Antibody variants against a DUF2795 domain-containing protein

The target was a DUF2795 domain-containing protein from Geodermatophilaceae.

Target sequence: MTTTRTQVLDHIEAAFGHGPVTSDEMREAALASGADQDVLFLLDALPDRQFTSPREIWPHLPDLPVGG

Starting antibody Fv, numbered sequentially along each chain: VH: QVQLVQSGAEVKKPGASVKVSCKGSGYNFAYNVLHWVRQAPGQRLEWIGEIAPKEDYIKYNQKFKGRVTLTVDISASTAYMELSSLRSEDTAVYYCAREGTGTTGPYGLGIWGQGTLVTVSS VL: DVVMTQSPLSLPVTPGEPASISCRSSQSLLVGNGRASLNWYLQKPGQSPQLLIYGASNRASGVPDRFSGSGSGTDFTLKISRVEAEDVGVYYCMQSLDWPFTFGQGTKVEIK

In silico complex, binder last:
Amino acid sequence: MTTTRTQVLDHIEAAFGHGPVTSDEMREAALASGADQDVLFLLDALPDRQFTSPREIWPHLPDLPVGG
Amino acid sequence: QVQLVQSGAEVKKPGASVKVSCKGSGYNFAYNVLHWVRQAPGQRLEWIGEIAPKEDYIKYNQKFKGRVTLTVDISASTAYMELSSLRSEDTAVYYCAREGTGTTGPYGLGIWGQGTLVTVSS
Amino acid sequence: DVVMTQSPLSLPVTPGEPASISCRSSQSLLVGNGRASLNWYLQKPGQSPQLLIYGASNRASGVPDRFSGSGSGTDFTLKISRVEAEDVGVYYCMQSLDWPFTFGQGTKVEIK
Repeated sequence: MTTTRTQVLDHIEAAFGHGPVTSDEMREAALASGADQDVLFLLDALPDRQFTSPREIWPHLPDLPVGG
Repeated sequence: QVQLVQSGAEVKKPGASVKVSCKGSGYNFAYNVLHWVRQAPGQRLEWIGEIAPKEDYIKYNQKFKGRVTLTVDISASTAYMELSSLRSEDTAVYYCAREGTGTTGPYGLGIWGQGTLVTVSS
Repeated sequence: DVVMTQSPLSLPVTPGEPASISCRSSQSLLVGNGRASLNWYLQKPGQSPQLLIYGASNRASGVPDRFSGSGSGTDFTLKISRVEAEDVGVYYCMQSLDWPFTFGQGTKVEIK
């Protein structure tokens, strides 16, 4: 519950550099970026679909603080 | 028990608007995306759009853009779909449905309202 | 828009016999790791749709194991190993990979 939106974004934002990404591609990018298990666990909650920007994930996740 | 209860049937004239409500109970309304889907008589299901109650997030099917407005009232646990400039081909049953997550499951549209018949006739 | 095409559109079956419904998408629905963004719904007569299968092959909670989904990419199948009277209705596949989400035409399953 200490994981923040900024921490999640730090691991996934670059994945969107060439267009939409699937939930699985996003999780793989986070793993390659060195995300800890708390971030990876949150990304596992995403539906199996394509996302066009990082801001589209928040409706599907627990309410996370914005953080720093 | 998770439920979505919709407002009653409507009869409208062409050119009018209709606003269908969808009240959620048995879960925290703020935490799941709600979808709207319609079904004209004898036709396939058609996705209208989705709204996240808490995230200021809405997606519309481009077919309806400009005529449909999705809103929510979190304190009332109620979502609304308003369709304007009604035509006879808008006659359909309109459904709301809740999308699940890994924590509130199941994924997909697992909980559906009972449907609201909207009839557009002159 | 992704076009979803079902066959057959009408499927009369004898109770206790298997049924198979095909769904094809106009583009790949793969999301990775063998999963696809393809769901199956059943609309029983006079009822709202109910979720049967998500992710091409995962049964939703409370769905009997006689229902199974398979397929990947663009070709998907829903199978009912032994049709029961309560299984009558219209079956729809739906893709949720890309907006707008789209449904197949439906397959009406009837008993005799």

Every structure and binding outcome described here was computed, and none was measured in an experiment.

Design 1. Light Gly32Leu/Phe101Trp enlarged a glycine that grazed target Asp24 and a phenylalanine that rested against target Arg49. The pair appeared detrimental to predicted binding, and the starting antibody remained the current lead. No reliable pose emerged, so crowding by either larger side chain was only a possible explanation.

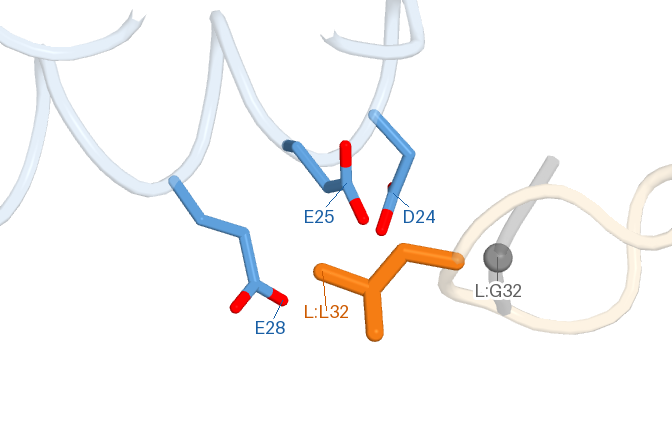
Light Gly32Leu laid onto the earlier pose near target Asp24, Glu25 and Glu28, with the old side chain gray, the new one orange and target residues blue. Each close-up shows one of several predicted models, with close polar atoms joined by dashes; only those that persist from model to model count as bonds in the text.

Design 2. Light Leu30Tyr/Trp99Phe changed a leucine that brushed target Thr22 and a tryptophan lying against target Arg49 and Glu56. Benchmarked against the current lead, the variant ranked about equally for predicted binding and was not kept. Light Tyr30 found no steady partner, light Phe99 only skimmed target Arg49, and heavy Lys54 lost its salt bridge to target Asp63. The contacts did not explain why these losses were tolerated.

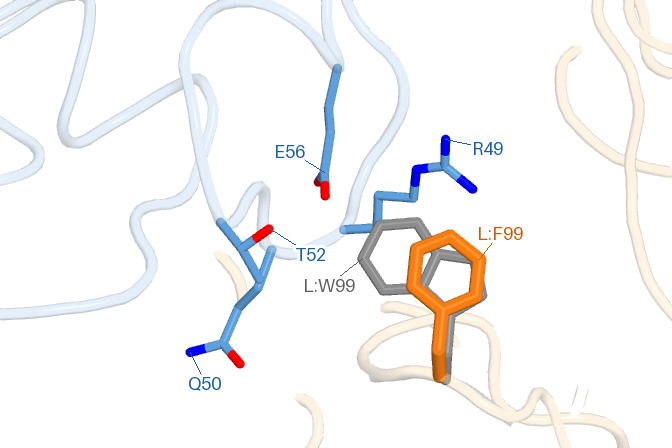
Light Trp99Phe beside target Arg49, Gln50, Thr52 and Glu56.

Design 3. Heavy Lys54Arg/Tyr107Arg replaced a CDR-H2 lysine paired with target Asp63 and a CDR-H3 tyrosine that hydrogen-bonded to the target backbone at Asp44 and Ala45 and touched Pro47. Scoring placed its predicted binding above that of the current lead, and both mutations were carried forward. Heavy Arg54 bonded to the backbone of target Trp58 and Leu61, and heavy Arg107 to that of target Asp44 and Leu46. Heavy Gly102 also gained a backbone bond to target Ala45. Arginine's several hydrogen-bond donors probably suited these exposed backbone carbonyls, although neither mutation was tested alone.

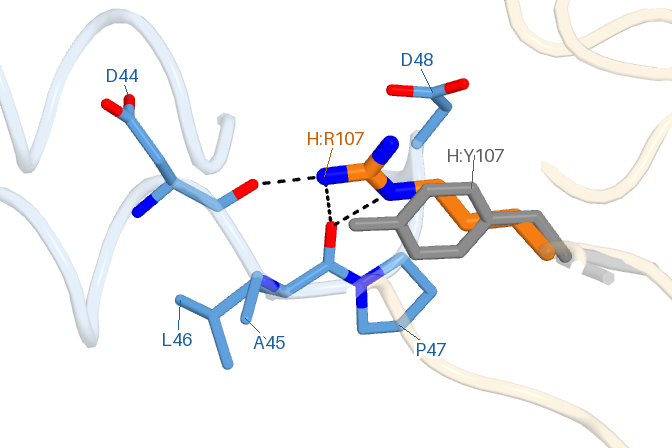
Heavy Tyr107Arg along target Asp44 through Asp48.

Design 4. Heavy Glu55Phe/Arg107Gly replaced a glutamate salt-bridged to target Arg5 and the arginine bonded to target Asp44 and Leu46. The mutations appeared detrimental to modelled binding and were dropped. Heavy Phe55 preserved packing against target Trp58 and Pro59 but could not form the salt bridge, while heavy Gly107 scarcely reached the target. Either loss of polar contact could have been responsible.

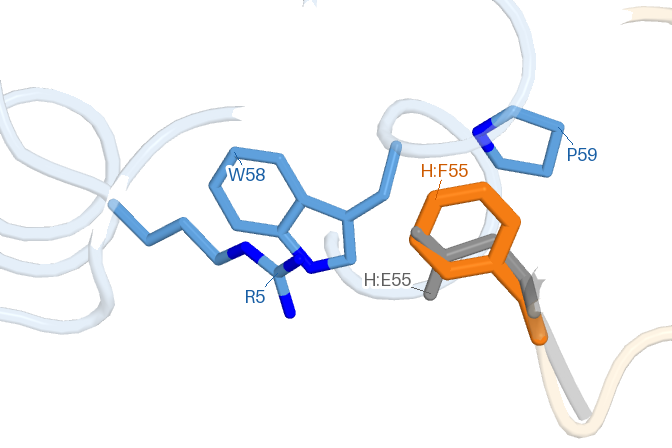
Heavy Glu55Phe near target Arg5, Trp58 and Pro59.

Design 5. Light Gly32Asn/Ser37Asn altered the CDR-L1 glycine near target Asp24 and a serine hydrogen-bonded to the backbone of target Asp48. Compared with the current lead, the variant ranked far lower for predicted binding. The complex could not be modelled with confidence. Asparagine may have been too long for the serine's close backbone contact, though the glycine mutation could also have contributed.

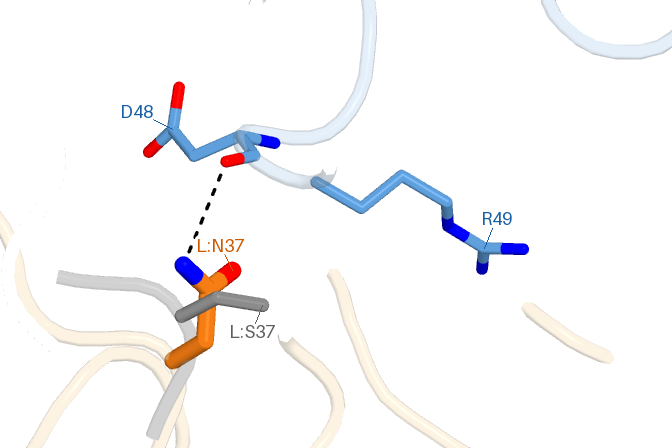
Light Ser37Asn beside target Asp48 and Arg49.

Design 6. Heavy Thr101Glu/light Asn33Lys put charges in place of a threonine against target His60 and an asparagine just reaching target Asp24. Scoring put its predicted binding below that of the current lead. Light Lys33 formed a salt bridge with target Glu28, but heavy Glu101 had no stable contact, and CDR-H3 lost bonds to the backbone of target Asp44 and Ala45. Loosening that loop plausibly outweighed the added charge pairing.

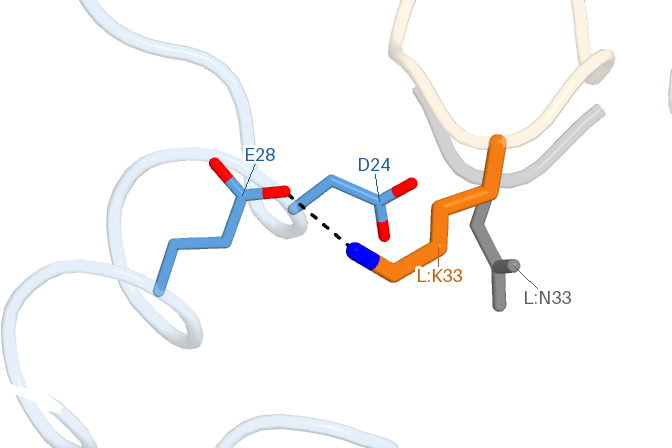
Light Asn33Lys near target Asp24 and Glu28.

Design 7. Heavy Arg54Ile/light Gly32Asp exchanged the arginine bonded to target Trp58 and Leu61 and the glycine next to target Asp24. The combination appeared harmful to computed binding. Heavy Ile54, whose side chain cannot donate hydrogen bonds, made no lasting contact, and light Asp32 brought a negative charge against target Asp24. Lost bonds and repulsion were both likely costs.

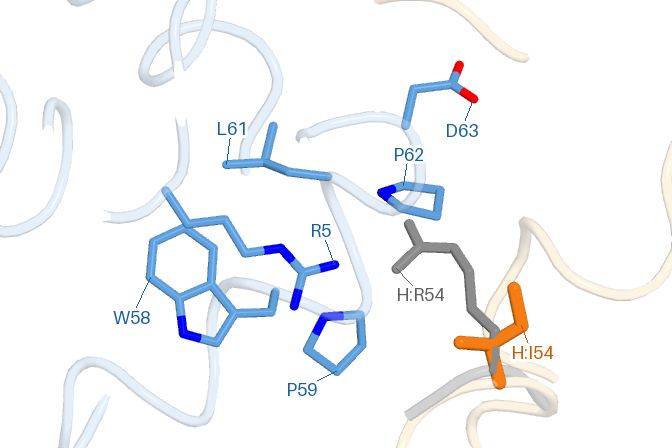
Heavy Arg54Ile near target Arg5, Trp58, Leu61 and Asp63.

Design 8. Heavy Thr101Glu/Arg107Gly changed the CDR-H3 residues that met target His60 and the target backbone at Asp44 and Leu46, respectively. Against the current lead, this variant ranked far lower for predicted binding. It gave no trustworthy pose. Each mutation had already featured in a lower-ranked design, and together they may have left the loop poorly anchored.

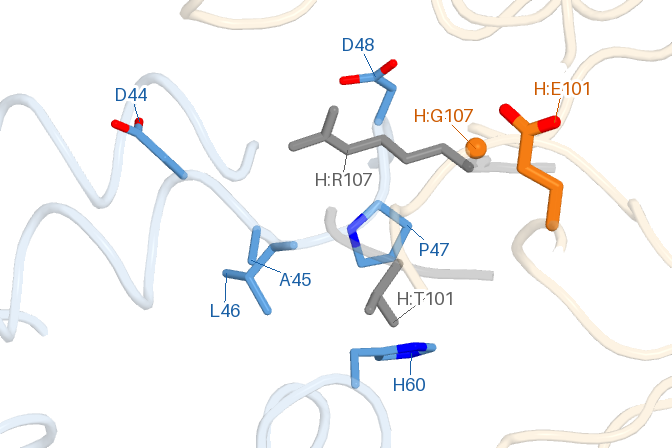
Heavy Thr101Glu/Arg107Gly laid onto the earlier pose, with target Asp44 through Asp48 and His60.

Design 9. Heavy Tyr31Lys/light Ser96Glu changed two marginal contacts, a tyrosine near target Pro59 and Asp63 and a serine near target Asp48 and Arg49. Scoring placed it about level with the current lead in predicted binding, and it was not adopted. Heavy Lys31 formed a salt bridge with target Asp63, as did light Glu96 with target Arg49. However, heavy-chain contacts with target His60 and Ala45 disappeared, perhaps cancelling the gains.

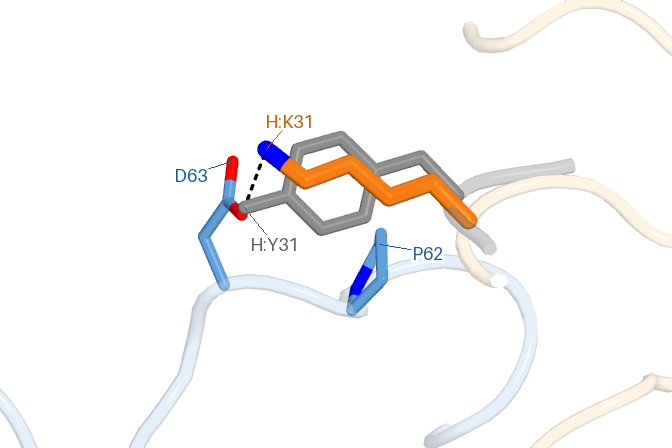
Heavy Tyr31Lys beside target Pro62 and Asp63.

Design 10. Heavy Tyr31Arg/light Ser37Asn replaced the same peripheral tyrosine and the serine bonded to target Asp48. The pair appeared strongly detrimental to predicted binding. No dependable pose was available. Both designs containing light Asn37 had fallen steeply, which cast suspicion on it without isolating its effect.

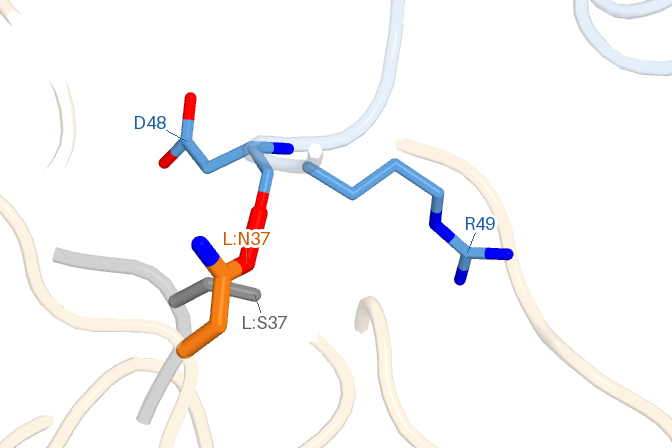
Light Ser37Asn with target Asp48 and Arg49.

Design 11. Heavy Gly102Arg/light Asp98Ser changed a glycine that shared a backbone hydrogen bond with target Ala45 and an aspartate that grazed target Gln50. Benchmarked against the current lead, the variant ranked higher for predicted binding and took its place. Heavy Arg102 lay against target Phe41 and Ala45 and bonded to the Phe41 backbone, while light Ser98 stayed marginal. The longer reach may have helped, as may removing a negative charge near an acidic target.

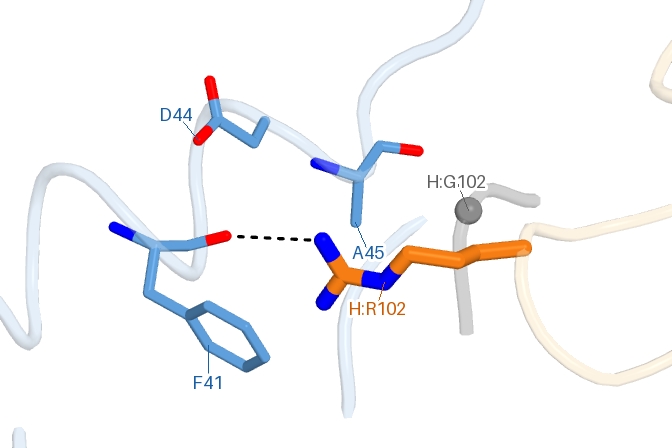
Heavy Gly102Arg near target Phe41, Asp44 and Ala45.

Design 12. Heavy Glu50Gly/light Phe101Arg altered two partners of target Arg49, one forming a salt bridge and the other providing packing. Scoring placed its expected binding far below that of the current lead. The pose was uncertain, but removing an acid and adding a positive charge probably made the site inhospitable to the target arginine.

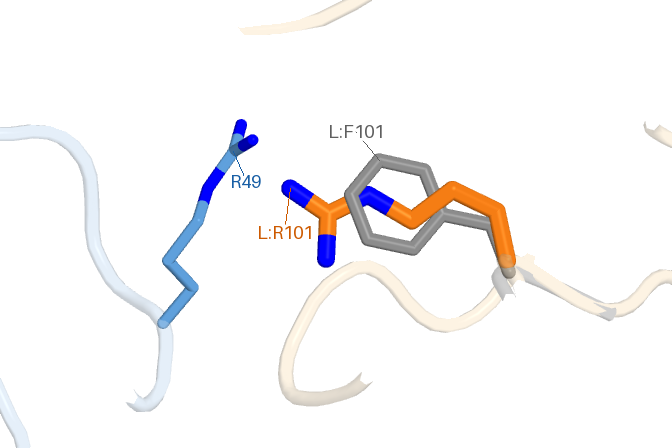
Light Phe101Arg laid onto the earlier pose beside target Arg49.

Design 13. Heavy Glu99Met/Arg102Tyr replaced another glutamate paired with target Arg49 and the arginine against target Phe41 and Ala45. The mutations appeared detrimental to modelled binding. Heavy Met99 held no steady contact, and heavy Tyr102 touched only target Ala45. Losing the salt bridge was a plausible cause, although this design alone could not separate the two mutations.

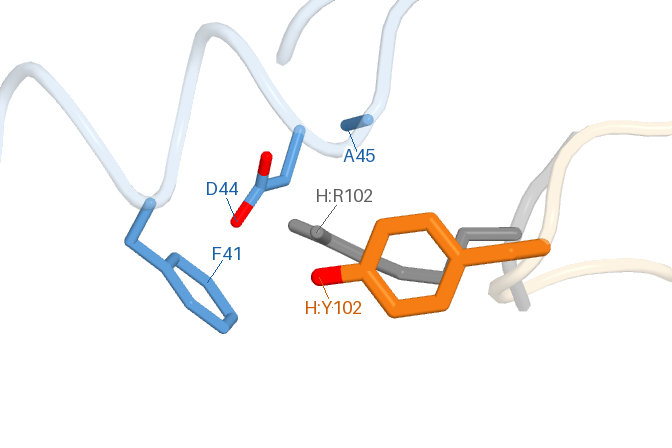
Heavy Arg102Tyr near target Phe41, Asp44 and Ala45.

Design 14. Heavy Glu55Gln/light Arg35Lys made conservative changes to a glutamate paired with target Arg5 and an arginine paired with target Asp24 and Asp48. Relative to the current lead, the variant ranked far lower for predicted binding. The pose shifted, heavy Gln55 disengaged, and light Lys35 kept only the bridge to target Asp24. The lost salt bridges may have helped set the antibody's orientation.

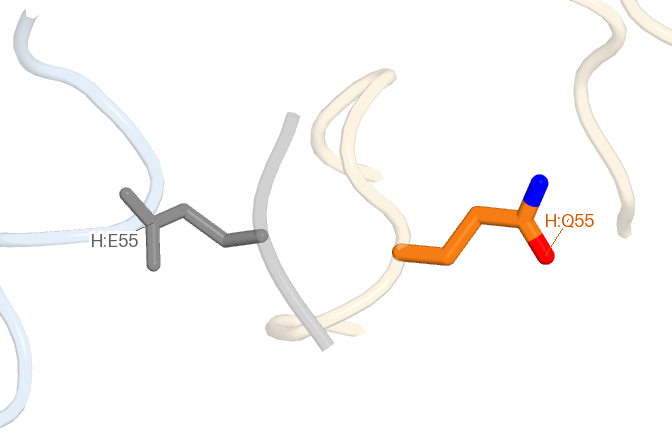
Heavy Glu55Gln, with the earlier antibody laid onto the new pose and no target residue near enough to draw.

Design 15. Heavy Arg102Tyr/light Ala36Ser changed the arginine against target Phe41 and Ala45 and an alanine with no stable target contact. Scoring put its predicted binding above that of the current lead, and both mutations were retained. Heavy Tyr102 now spanned target Ala45 and Pro62, nonpolar surfaces suited to a ring. Light Ser36 had no steady partner, so any contribution was presumably indirect. The result also pointed to heavy Glu99Met as the likelier liability in design 13.

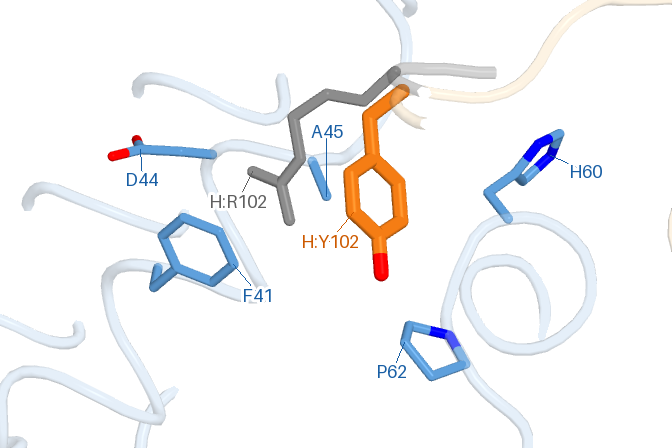
Heavy Arg102Tyr among target Phe41, Ala45, His60 and Pro62.

Design 16. Light Ser37Leu/Ser96Arg enlarged two serines, the first bonded to target Asp48 and the second, through its own backbone, to target Arg49. The pair appeared severely detrimental to computed binding. In a shifted pose, light Leu37 made only glancing contacts, while light Arg96 bonded to the target Asp48 backbone but sat near the positive target Arg49. Bulk and repulsion probably disturbed the fit.

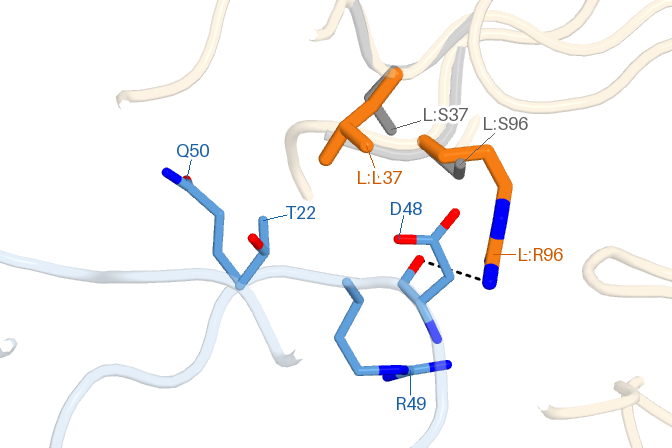
Light Ser37Leu/Ser96Arg near target Thr22, Asp48, Arg49 and Gln50, with the earlier antibody laid onto the new pose.

Design 17. Heavy Glu99Asp/light Leu97Gln shortened the acid paired with target Arg49 and replaced a leucine lying against target Arg49 and Gln50. Compared with the current lead, the variant ranked far lower for predicted binding. Heavy Asp99 kept the salt bridge and light Gln97 still held target Gln50, but light positions 96 and 97 lost their contacts with target Arg49. A looser enclosure may have mattered, though the contacts did not fully explain so large a drop.

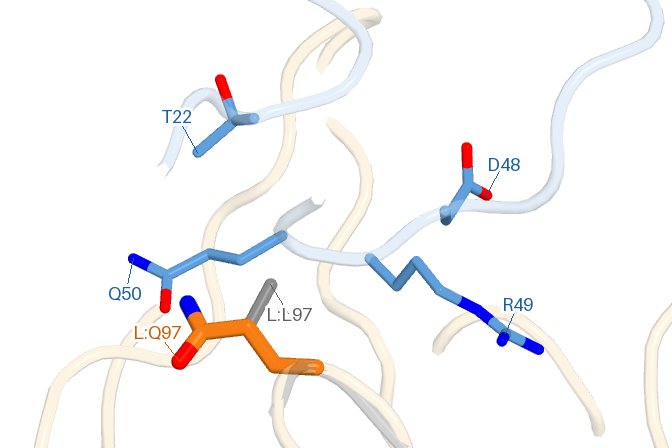
Light Leu97Gln beside target Thr22, Asp48, Arg49 and Gln50.

Design 18. Light Gly32Gln/Ser96Gly changed the glycine bordering target Asp24 and the serine whose backbone bonded to target Arg49. Scoring left its predicted binding below that of the current lead. Light Gln32 leaned against target Asp24, but the bond to target Arg49 vanished, as did one from light Val31 to target Thr22. Removing one glycine and adding another may have altered the shapes of both loops.

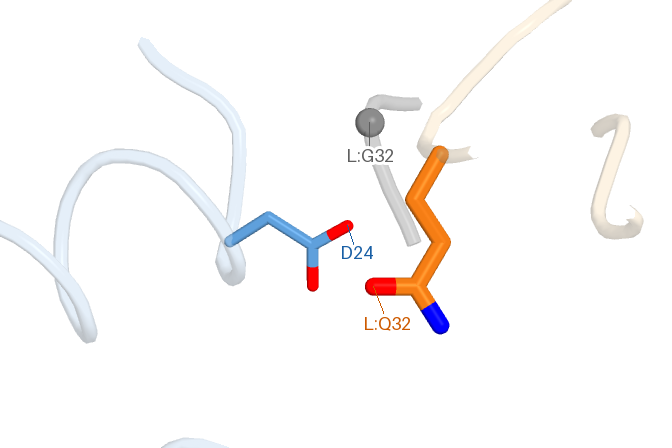
Light Gly32Gln next to target Asp24.

The best overall was design 15, which carried heavy Lys54Arg/Gly102Tyr/Tyr107Arg and light Ala36Ser/Asp98Ser. It ranked far above the start for predicted binding, and its interface was modelled with confidence.

Final sequence: VH: QVQLVQSGAEVKKPGASVKVSCKGSGYNFAYNVLHWVRQAPGQRLEWIGEIAPREDYIKYNQKFKGRVTLTVDISASTAYMELSSLRSEDTAVYYCAREGTYTTGPRGLGIWGQGTLVTVSS VL: DVVMTQSPLSLPVTPGEPASISCRSSQSLLVGNGRSSLNWYLQKPGQSPQLLIYGASNRASGVPDRFSGSGSGTDFTLKISRVEAEDVGVYYCMQSLSWPFTFGQGTKVEIK

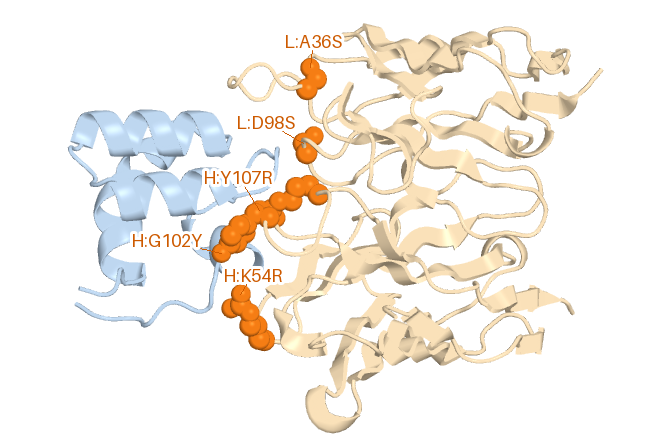
The final complex, with the target pale blue, the antibody pale orange and side chains that differ from the start as orange spheres.

The predictions favored a binder that enclosed target Arg49, with an acid at heavy Glu99, a backbone bond from light Ser96, and nonpolar packing from light Leu97, Trp99 and Phe101. They also favored salt bridges from heavy Glu55 to target Arg5 and from light Arg35 to target Asp48. Arginines at heavy 54 and 107 suited the exposed target backbone, and tyrosine at heavy 102 suited target Ala45 and Pro62. Heavy Ala52, Tyr57 and Lys59 covered target Glu56 and Pro59 but were never varied.

The predictions disfavored designs that enlarged light Gly32 or Ser37, put an acid at heavy 101, neutralized the acids facing target Arg5 and Arg49, or brought positive charge beside target Arg49. Because mutations came in pairs, these preferences remained inferences. Overall, the models favored keeping backbone hydrogen bonds and close packing over trading them for extra salt bridges.